The target was a RelE/StbE family addiction module toxin from Methylopila. Its binding site combined two helical stretches with neighboring strands and loops, placing hydrophobic surface among many charged side chains.

Toxin sequence: MIVRYTARARDHLRAIGDHIGQDDPIAAGRVLDRIGQAVSRLEAFPLSGRRGRRRGSYELLVPRLPYIVVYRMREDYVDILGVFHAARHPSTRTKP

Starting antibody Fv: VH: EVQLVQSGAEVKKPGSSVKVSCKASGYIFQFEGIHWVRQAPGQGLEWIGYIVPNSERTKYAQKFQGRVTLTSDKSTSTAYMELSSLRSEDTAVYYCARDANDHFGMDVWGQGTTVTVSS VL: DIQMTQSPSSLSASVGDRVTITCRASEHKKSYLSWYQQKPGKVPKLLIYNANNLHEGVPSRFSGSGSGTDFTLTISSLQPEDVATYYCQHVYKGPFTFGQGTRLEIK

Modelled complex:
């Protein structure tokens, strides 16, 4: 499977990096690396996430970080739809 | 404000190698693929290969397999193309370009690096 | 590697003309194709992605169509600033082969 990032997902990652990087640029880089490592495992293990709230979507918890990667599978691709902070991610009770 | 800035022109002798750099800014480098493309004088665009900095995955056009090496350095947001065993027909402008990902294509291009191979 | 063949190799047309450039892939796979414009002395610019989607900032007179092995770039009303060489590119799961290009000139 080939991993691809949507424009929205890229904007989310930039915002995460900028937010953390205002106070700690080294920590921002480490967080982005951890997210990248988690996402890269989807190339071999695309079903390692749980089913997401929207039909056809999946959610991957980033190990030891409060981030959730929302993705979907296509024939040969894993599309990264967004990256959300776990406290702000639309849960089953609060999302539209 | 997404930019790719390439290293300067190179003049090389046949049989030598060249290494061209491509420094990215304005986006998160590690999550976007970088393509390399060349254009010989008066000729069309020729795809060389790509690298994904996050996974270090590469793919090369068959023509360049064995002569080209693509690498990247996440800490400096810089991609590199090294082409070895240079010949006069390798004289070209070499471009780096960012993969558009879910749009499929190359949406941001570097300014190009002229490589001249002559005796 | 997949081969991409463009037609014509060059053409001349008048301002206001409808211009059509075709691109044929040597293999039928998933039909992801992009089109690029390269003006003289400039770097290439993405026009069309995924065969028929206009890239941001591209004038609406440009359009793309096709699937499978046959793809078309159309300029509905040629403008003087459209003088360029146009390239198609296969963009599905490498190799990312370019067509040989089509040089467009104004009469």
């Amino acid at each position: 499977m080939i991993v691809r990032y949507t424009a929205r997902a890229r904007d989310h990652l930039r915002a995460i990096g900028d937010h953390i990087g205002q106070d700690d640029p080294i920590a921002a880089g480490r967080v982005l690396d951890r997210i990248g490592q988690a996402v890269s495992r989807l190339e071999a293990f695309p079903l390692s996430g749980r089913r997401g709230r929207r039909r056809g979507s999946y959610e991957l918890l980033v190990p030891r970080l409060p981030y959730i990667v929302v993705y979907r599978m296509r024939e040969d691709y894993v599309d990264i739809l967004g990256v959300f902070h776990a406290a702000r991610h639309p849960s089953t009770r609060t999302k539209p | 404000e997404v930019q790719l800035v390439q290293s300067g022109a190179e003049v090389k002798k046949p049989g030598s190698s060249v290494k061209v750099s491509c420094k990215a800014s304005g986006y998160i480098f590690q999550f976007e693929g970088i393509h390399w493309v060349r254009q010989a004088p008066g000729q069309g665009l020729e795809w060389i290969g790509y690298i994904v900095p996050n996974s270090e995955r590469t793919k090369y056009a068959q023509k360049f397999q064995g002569r080209v090496t693509l690498t990247s350095d996440k800490s400096t947001s810089t991609a590199y193309m090294e082409l070895s065993s240079l010949r006069s027909e390798d004289t070209a402008v070499y471009y780096c370009a960012r993969d558009a990902n879910d749009h499929f294509g190359m949406d941001v291009w570097g300014q190009g690096t002229t490589v001249t191979v002559s005796s | 590697d997949i081969q991409m063949t463009q037609s014509p190799s060059s053409l001349s047309a008048s301002v206001g003309d409808r211009v059509t450039i075709t691109c044929r892939a040597s293999e039928h796979k998933k039909s992801y194709l992009s089109w690029y414009q390269q003006k003289p002395g400039k770097v290439p610019k993405l026009l069309i992605y995924n065969a028929n989607n206009l890239h941001e900032g591209v004038p609406s007179r440009f359009s793309g169509s096709g699937s499978g092995t046959d793809f078309t770039l159309t300029i509905s009303s040629l403008q003087p600033e459209d003088v360029a060489t146009y390239y198609c590119q296969h963009v599905y799961k490498g190799p990312f082969t370019f067509g040989q290009g089509t040089r467009l000139e104004i009469k």

Residues are numbered sequentially along each chain, and antibody residues are marked VH or VL. All structures were modeled, so every effect on binding is a prediction rather than a measurement.

## Candidate 1: VH F104→I

VH F104→I, in CDR-H3, was predicted to be deleterious relative to the starting design. The phenylalanine had rested against toxin R4 and Y77, whereas the variant could not be placed reliably. A flat ring may suit these guanidinium and aromatic groups better than a branched aliphatic chain.

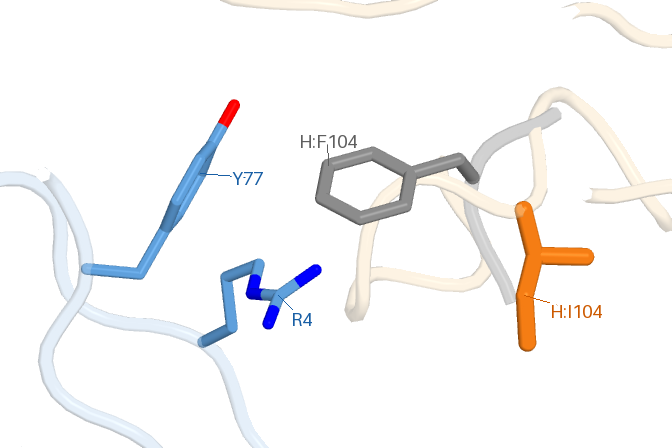
VH F104→I overlaid on the earlier pose near toxin R4 and Y77, with the old side chain gray, the new one orange and toxin residues blue. Here and below, any dashes link polar atoms that lie close in one sampled model; the description keeps to bonds found in a majority of the models.

## Candidate 2: VH R57→W + VL Y92→F

The pair VH R57→W + VL Y92→F was predicted to be deleterious. VH R57 (CDR-H2) had formed a salt bridge with toxin E43, while VL Y92 (CDR-L3) had hydrogen-bonded to toxin D76 and lain against D76 and Y77. The changes removed a charge and a hydroxyl, but with the new pose uncertain, neither could be singled out.

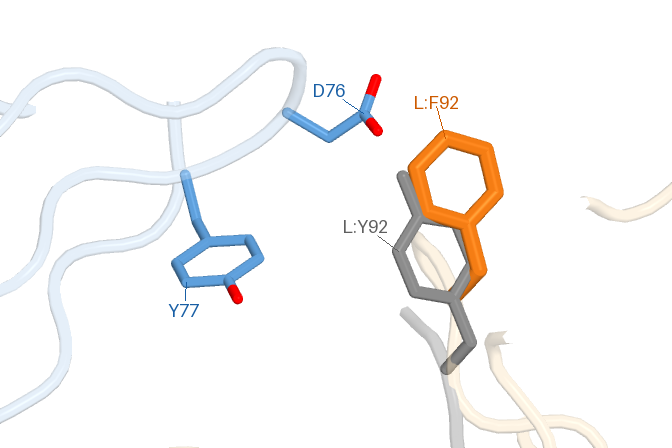
VL Y92→F beside toxin D76 and Y77.

## Candidate 3: VH F31→R + VL Y92→G

A strongly deleterious effect was predicted for VH F31→R + VL Y92→G. VH F31 (CDR-H1) had occupied a largely nonpolar patch of toxin Y5, L13, L32 and G36, an unlikely home for a charge. Glycine also stripped away the VL side chain that met toxin D76 and Y77. No dependable pose emerged, and either change could have been responsible.

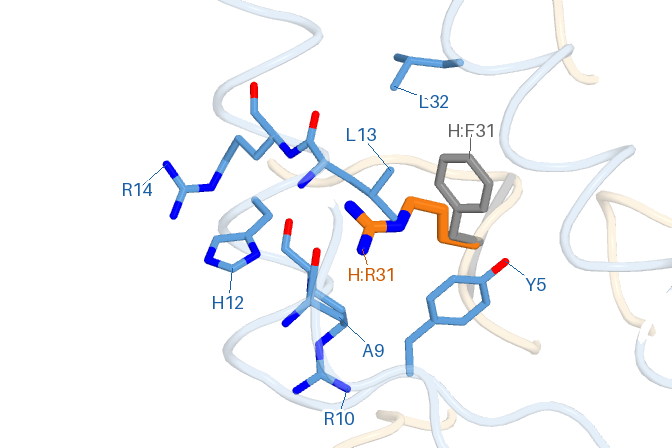
VH F31→R overlaid on the earlier pose among toxin Y5, R10, L13, L32 and nearby residues.

## Candidate 4: VH F31→L + VH D102→P

VH F31→L + VH D102→P was predicted to be deleterious. Leucine kept the hydrophobic character of VH F31 with less bulk, while proline replaced a CDR-H3 residue that had touched toxin T6. Poorer filling of the patch or a constrained loop might explain the result, but the binding geometry was unresolved.

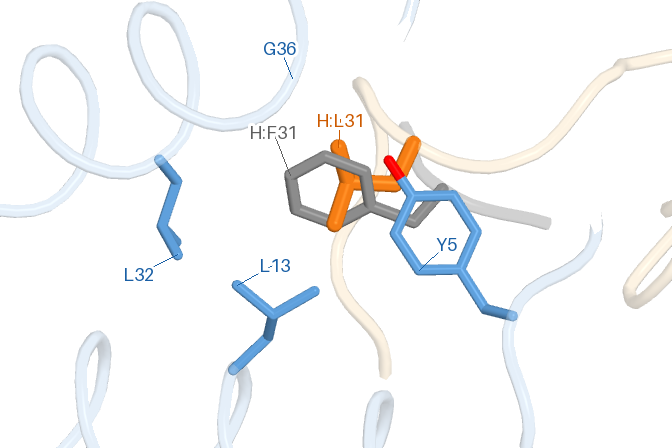
VH F31→L with toxin Y5, L13, L32 and G36.

## Candidate 5: VH Q30→N

The prediction for VH Q30→N, in CDR-H1, was neutral. The shorter amide preserved the hydrogen bond to toxin D33, suggesting some tolerance of length, although VL Y92 and VL K93 lost their contacts with toxin Y77. The starting design was retained.

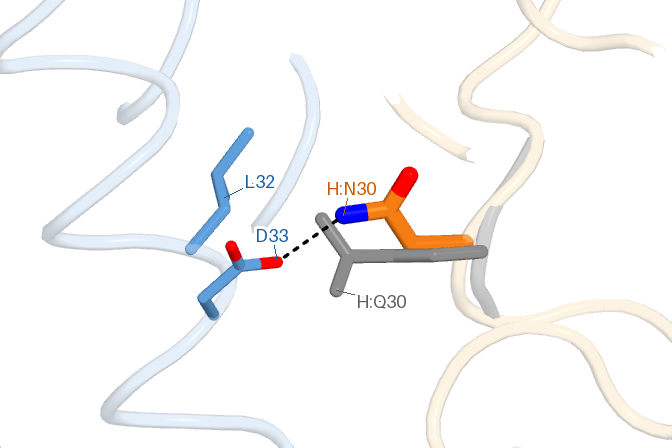
VH Q30→N next to toxin L32 and D33.

## Candidate 6: VL K93→H

VL K93→H, in CDR-L3, was predicted to be deleterious. The lysine had formed a salt bridge with toxin D76, and its backbone had hydrogen-bonded to toxin Y77. Histidine, shorter and mostly uncharged, probably could not sustain the ion pair, though the model was too uncertain to show this.

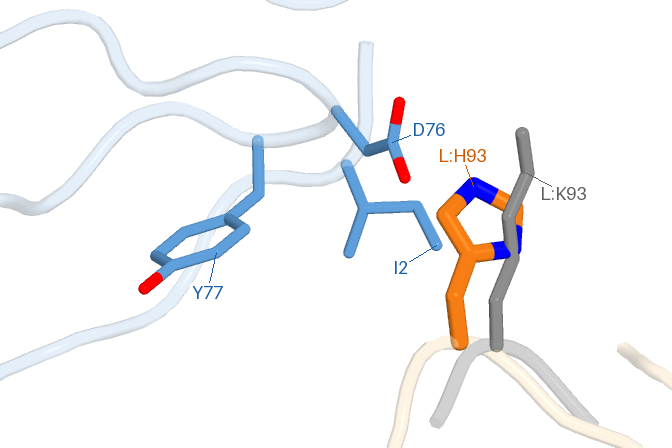
VL K93→H near toxin I2, D76 and Y77.

## Candidate 7: VH E32→Y

VH E32→Y, in CDR-H1, was predicted to be strongly beneficial and became the best design so far. The glutamate had leaned on toxin R10 and formed a salt bridge with it; tyrosine kept the packing and supplied a hydrogen bond. Meanwhile, VH D102 gained a salt bridge to toxin R10, and VH I28 reached toxin L13. The gain may have come from giving the arginine a broad ring to lie against while another acid met its charge.

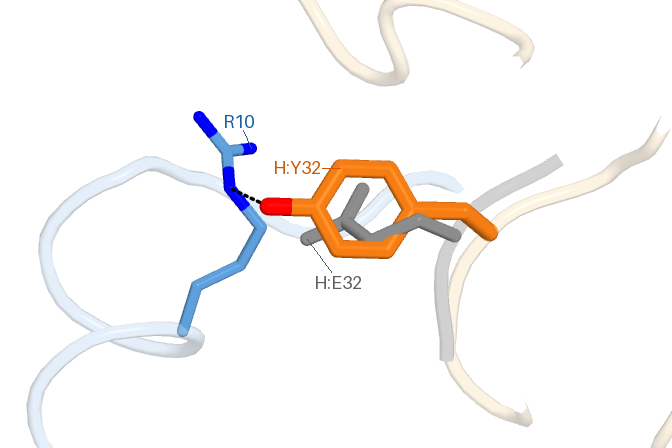
VH E32→Y beside toxin R10.

## Candidate 8: VL Y92→D

A beneficial effect was predicted for VL Y92→D, which was carried forward alongside VH Y32. The tyrosine had hydrogen-bonded to toxin D76 and rested on toxin Y77; aspartate instead hydrogen-bonded to Y77. A short acceptor may suit that partner, but the contacts alone did not explain why the exchange was favored.

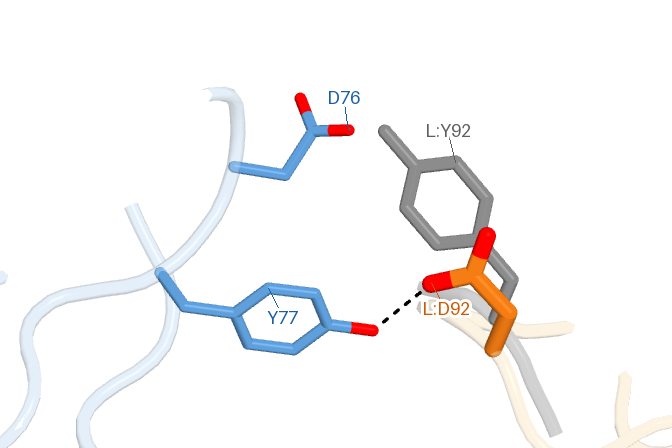
VL Y92→D with toxin D76 and Y77.

## Candidate 9: VH F104→E

VH F104→E was predicted to be strongly deleterious against the best design so far. The ring that had met toxin R4 and Y77 was gone, and no reliable complex was obtained, even though glutamate could in principle pair with arginine. Together with the isoleucine result, this suggested a need for aromatic packing.

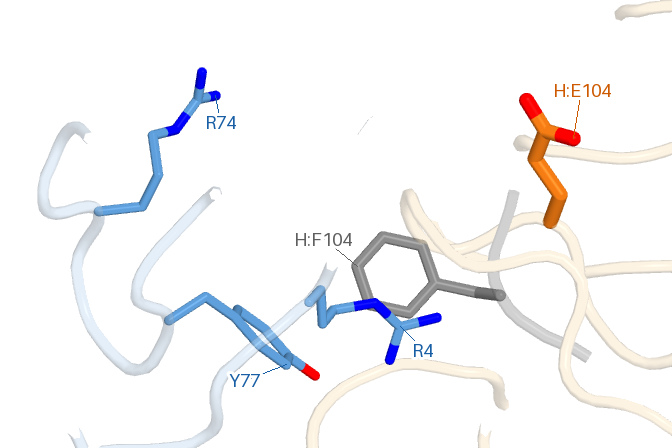
VH F104→E near toxin R4, R74 and Y77.

## Candidate 10: VH N54→M + VL D92→Y

Together, VH N54→M + VL D92→Y were predicted to be neutral, and neither was kept. In CDR-H2, asparagine had touched toxin G36, and the longer methionine extended this contact to Q37. The restored VL tyrosine traded the hydrogen bond to toxin Y77 for one to D76, plus packing on Y77. Since aspartate had been preferred there, methionine may have offset a loss.

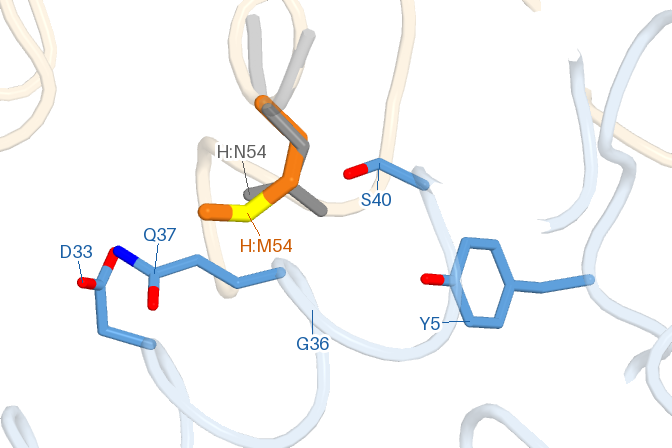
VH N54→M near toxin G36, Q37 and surrounding residues.

## Candidate 11: VH F31→Q + VH N54→T

The predicted effect of VH F31→Q + VH N54→T was strongly deleterious. A polar amide replaced the ring that had covered toxin Y5, L13 and L32, and a branched residue replaced the asparagine beside toxin G36. Lost hydrophobic contact was a plausible cause, but the pose was uncertain and the changes were not separated.

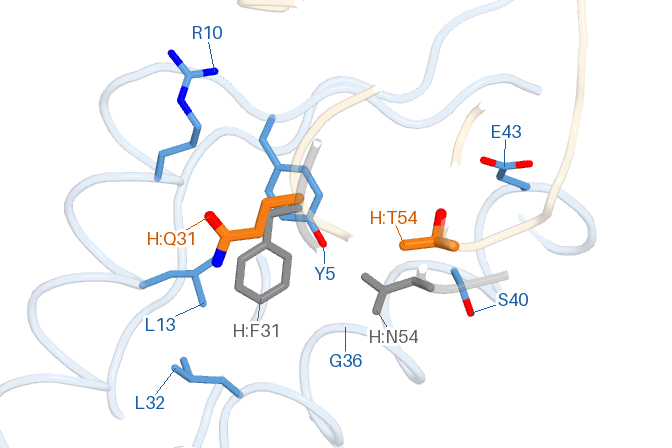
VH F31→Q + VH N54→T with toxin Y5, L13, L32, G36 and their neighbors.

## Candidate 12: VH N101→D + VL K93→S

VH N101→D + VL K93→S was predicted to be strongly deleterious. VH N101 (CDR-H3) had lain against toxin Y5 and hydrogen-bonded to its backbone; aspartate instead touched toxin A7 and bonded through its own backbone to toxin R4. VL S93 only grazed toxin D76 and Y77, losing the lysine's salt bridge, backbone hydrogen bond and contact with toxin I2.

Elsewhere, new hydrogen bonds linked the VH F31 and VH A100 backbones to toxin R10, and VH N54 to toxin G36. They apparently did not compensate for a rearrangement that also broke the polar links from VH Y32 and VH D102 to toxin R10, and from VL D92 to toxin Y77.

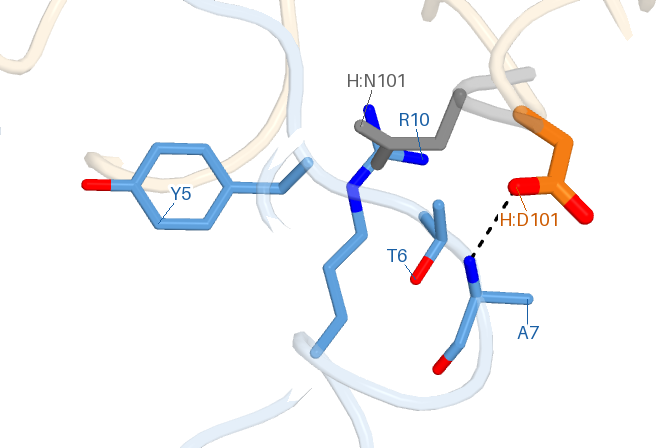
VH N101→D near toxin Y5, T6, A7 and R10, with the old binder overlaid on the new pose.

## Candidate 13: VH N54→M + VL F96→Y

VH N54→M + VL F96→Y was predicted to be beneficial, and both changes entered the best design so far. Methionine again widened the contact from toxin G36 to Q37. In CDR-L3, VL F96 had only brushed toxin R4, whereas tyrosine hydrogen-bonded to it, presumably through the added hydroxyl. Either or both could have produced the gain.

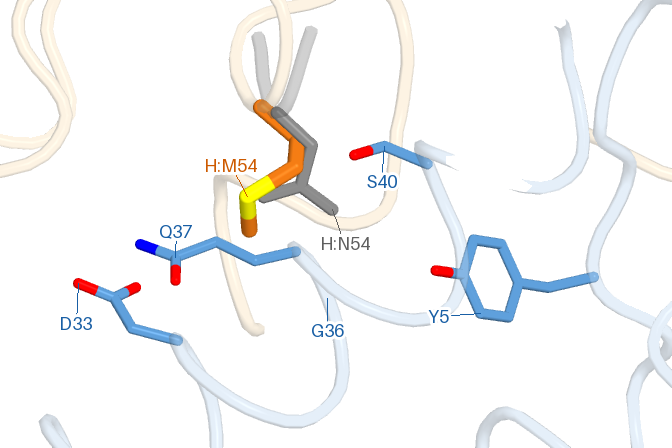
VH N54→M alongside toxin G36, Q37 and nearby residues.

## Candidate 14: VH A100→G

VH A100→G, in CDR-H3, was predicted to be strongly deleterious. The alanine had made only marginal contact with toxin R10, so direct interactions did not explain the result, and the variant had no well-defined pose. Glycine may have loosened a loop that positioned several interface residues.

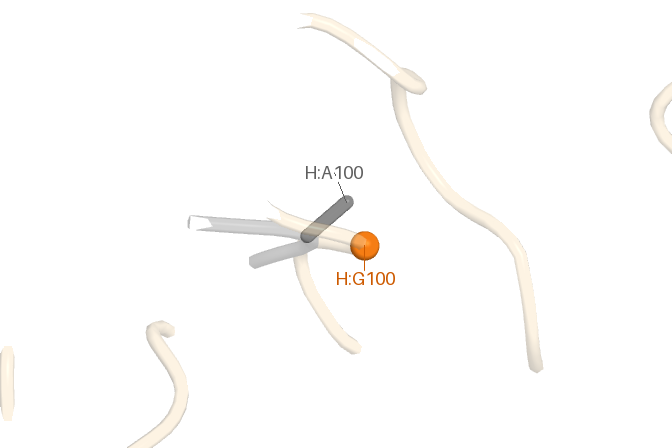
A close-up of VH A100→G, with no toxin residue near enough to be drawn.

## Candidate 15: VH S55→N + VH D99→E

For VH S55→N + VH D99→E, the prediction was strongly deleterious. In CDR-H2, asparagine turned the serine's faint contact with toxin E43 into a hydrogen bond. In CDR-H3, however, glutamate made no stable toxin contact where aspartate had formed a salt bridge with R4.

VL K93 gained contact with toxin I2, but VH Y32 and VH N101 lost their hydrogen bonds to toxin R10 and Y5, and VH D102 left toxin T6. The longer acid may have disturbed the loop, although it was not tested alone.

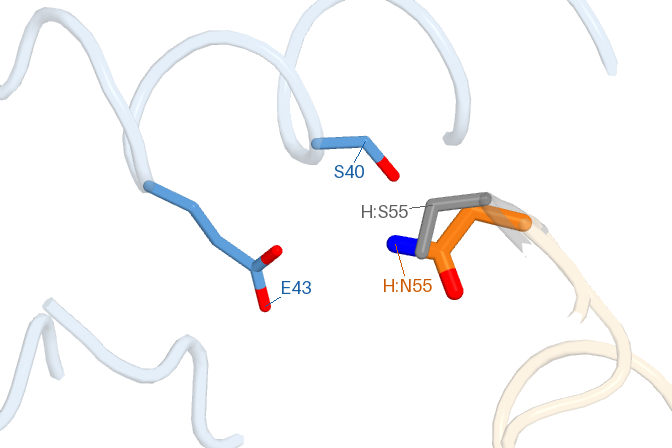
VH S55→N beside toxin S40 and E43.

## Candidate 16: VL D92→Y

VL D92→Y was predicted to be deleterious and was not kept. Tyrosine again hydrogen-bonded to toxin D76 and rested on Y77, replacing the aspartate's hydrogen bond to Y77. VL Y32 (CDR-L1) also lost its hydrogen bond to toxin R74. The result agreed with candidate 8 and supported the inference that VH M54 had offset this reversion in candidate 10.

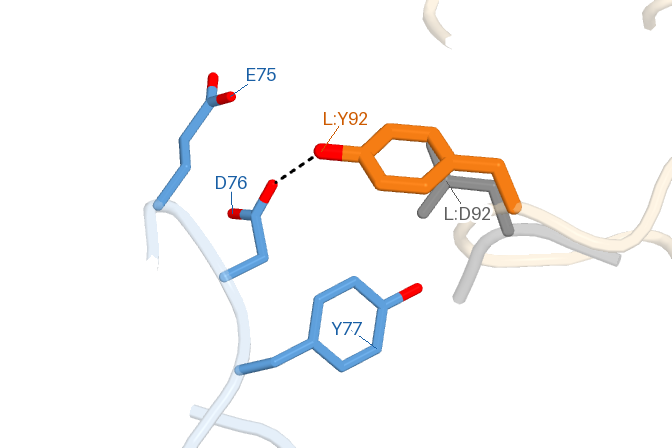
VL D92→Y with toxin E75, D76 and Y77.

## The best design and the toxin's preferences

Candidate 13 was best overall, carrying VH E32→Y + VH N54→M + VL Y92→D + VL F96→Y. Its interface was modeled with confidence, and it was predicted to bind far better than the starting design.

Final Fv: VH: EVQLVQSGAEVKKPGSSVKVSCKASGYIFQFYGIHWVRQAPGQGLEWIGYIVPMSERTKYAQKFQGRVTLTSDKSTSTAYMELSSLRSEDTAVYYCARDANDHFGMDVWGQGTTVTVSS VL: DIQMTQSPSSLSASVGDRVTITCRASEHKKSYLSWYQQKPGKVPKLLIYNANNLHEGVPSRFSGSGSGTDFTLTISSLQPEDVATYYCQHVDKGPYTFGQGTRLEIK

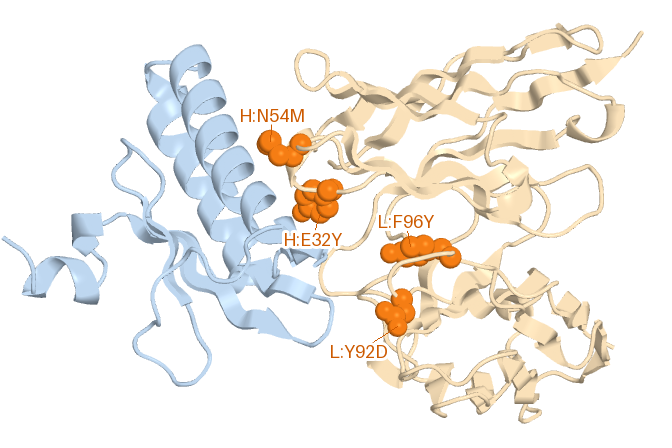
The final complex, with the toxin pale blue, the antibody pale orange and the changed side chains as orange spheres.

The predictions favored surrounding the toxin's arginines with both aromatic and acidic groups: VH Y32 and VH D102 at toxin R10, and VH F104, VL Y96 and VH D99 at toxin R4. On the helical surface, they favored hydrophobic cover from VH I28 and VH F31 over toxin L13 and L32, and probably VH M54 over toxin G36 and Q37.

Among polar contacts, the favored design paired VL K93 with toxin D76 and VH R57 with toxin E43, while VH N101 bonded to the toxin Y5 backbone. Aspartate was preferred to tyrosine at VL 92, facing toxin Y77, and either amide served at VH 30, facing toxin D33.

The predictions argued most directly against removing the ring at VH 104, placing histidine at VL 93 or placing glycine at VH 100. They also disfavored replacing VH F31, R57, D99, N101 or D102, although that evidence came only from paired changes.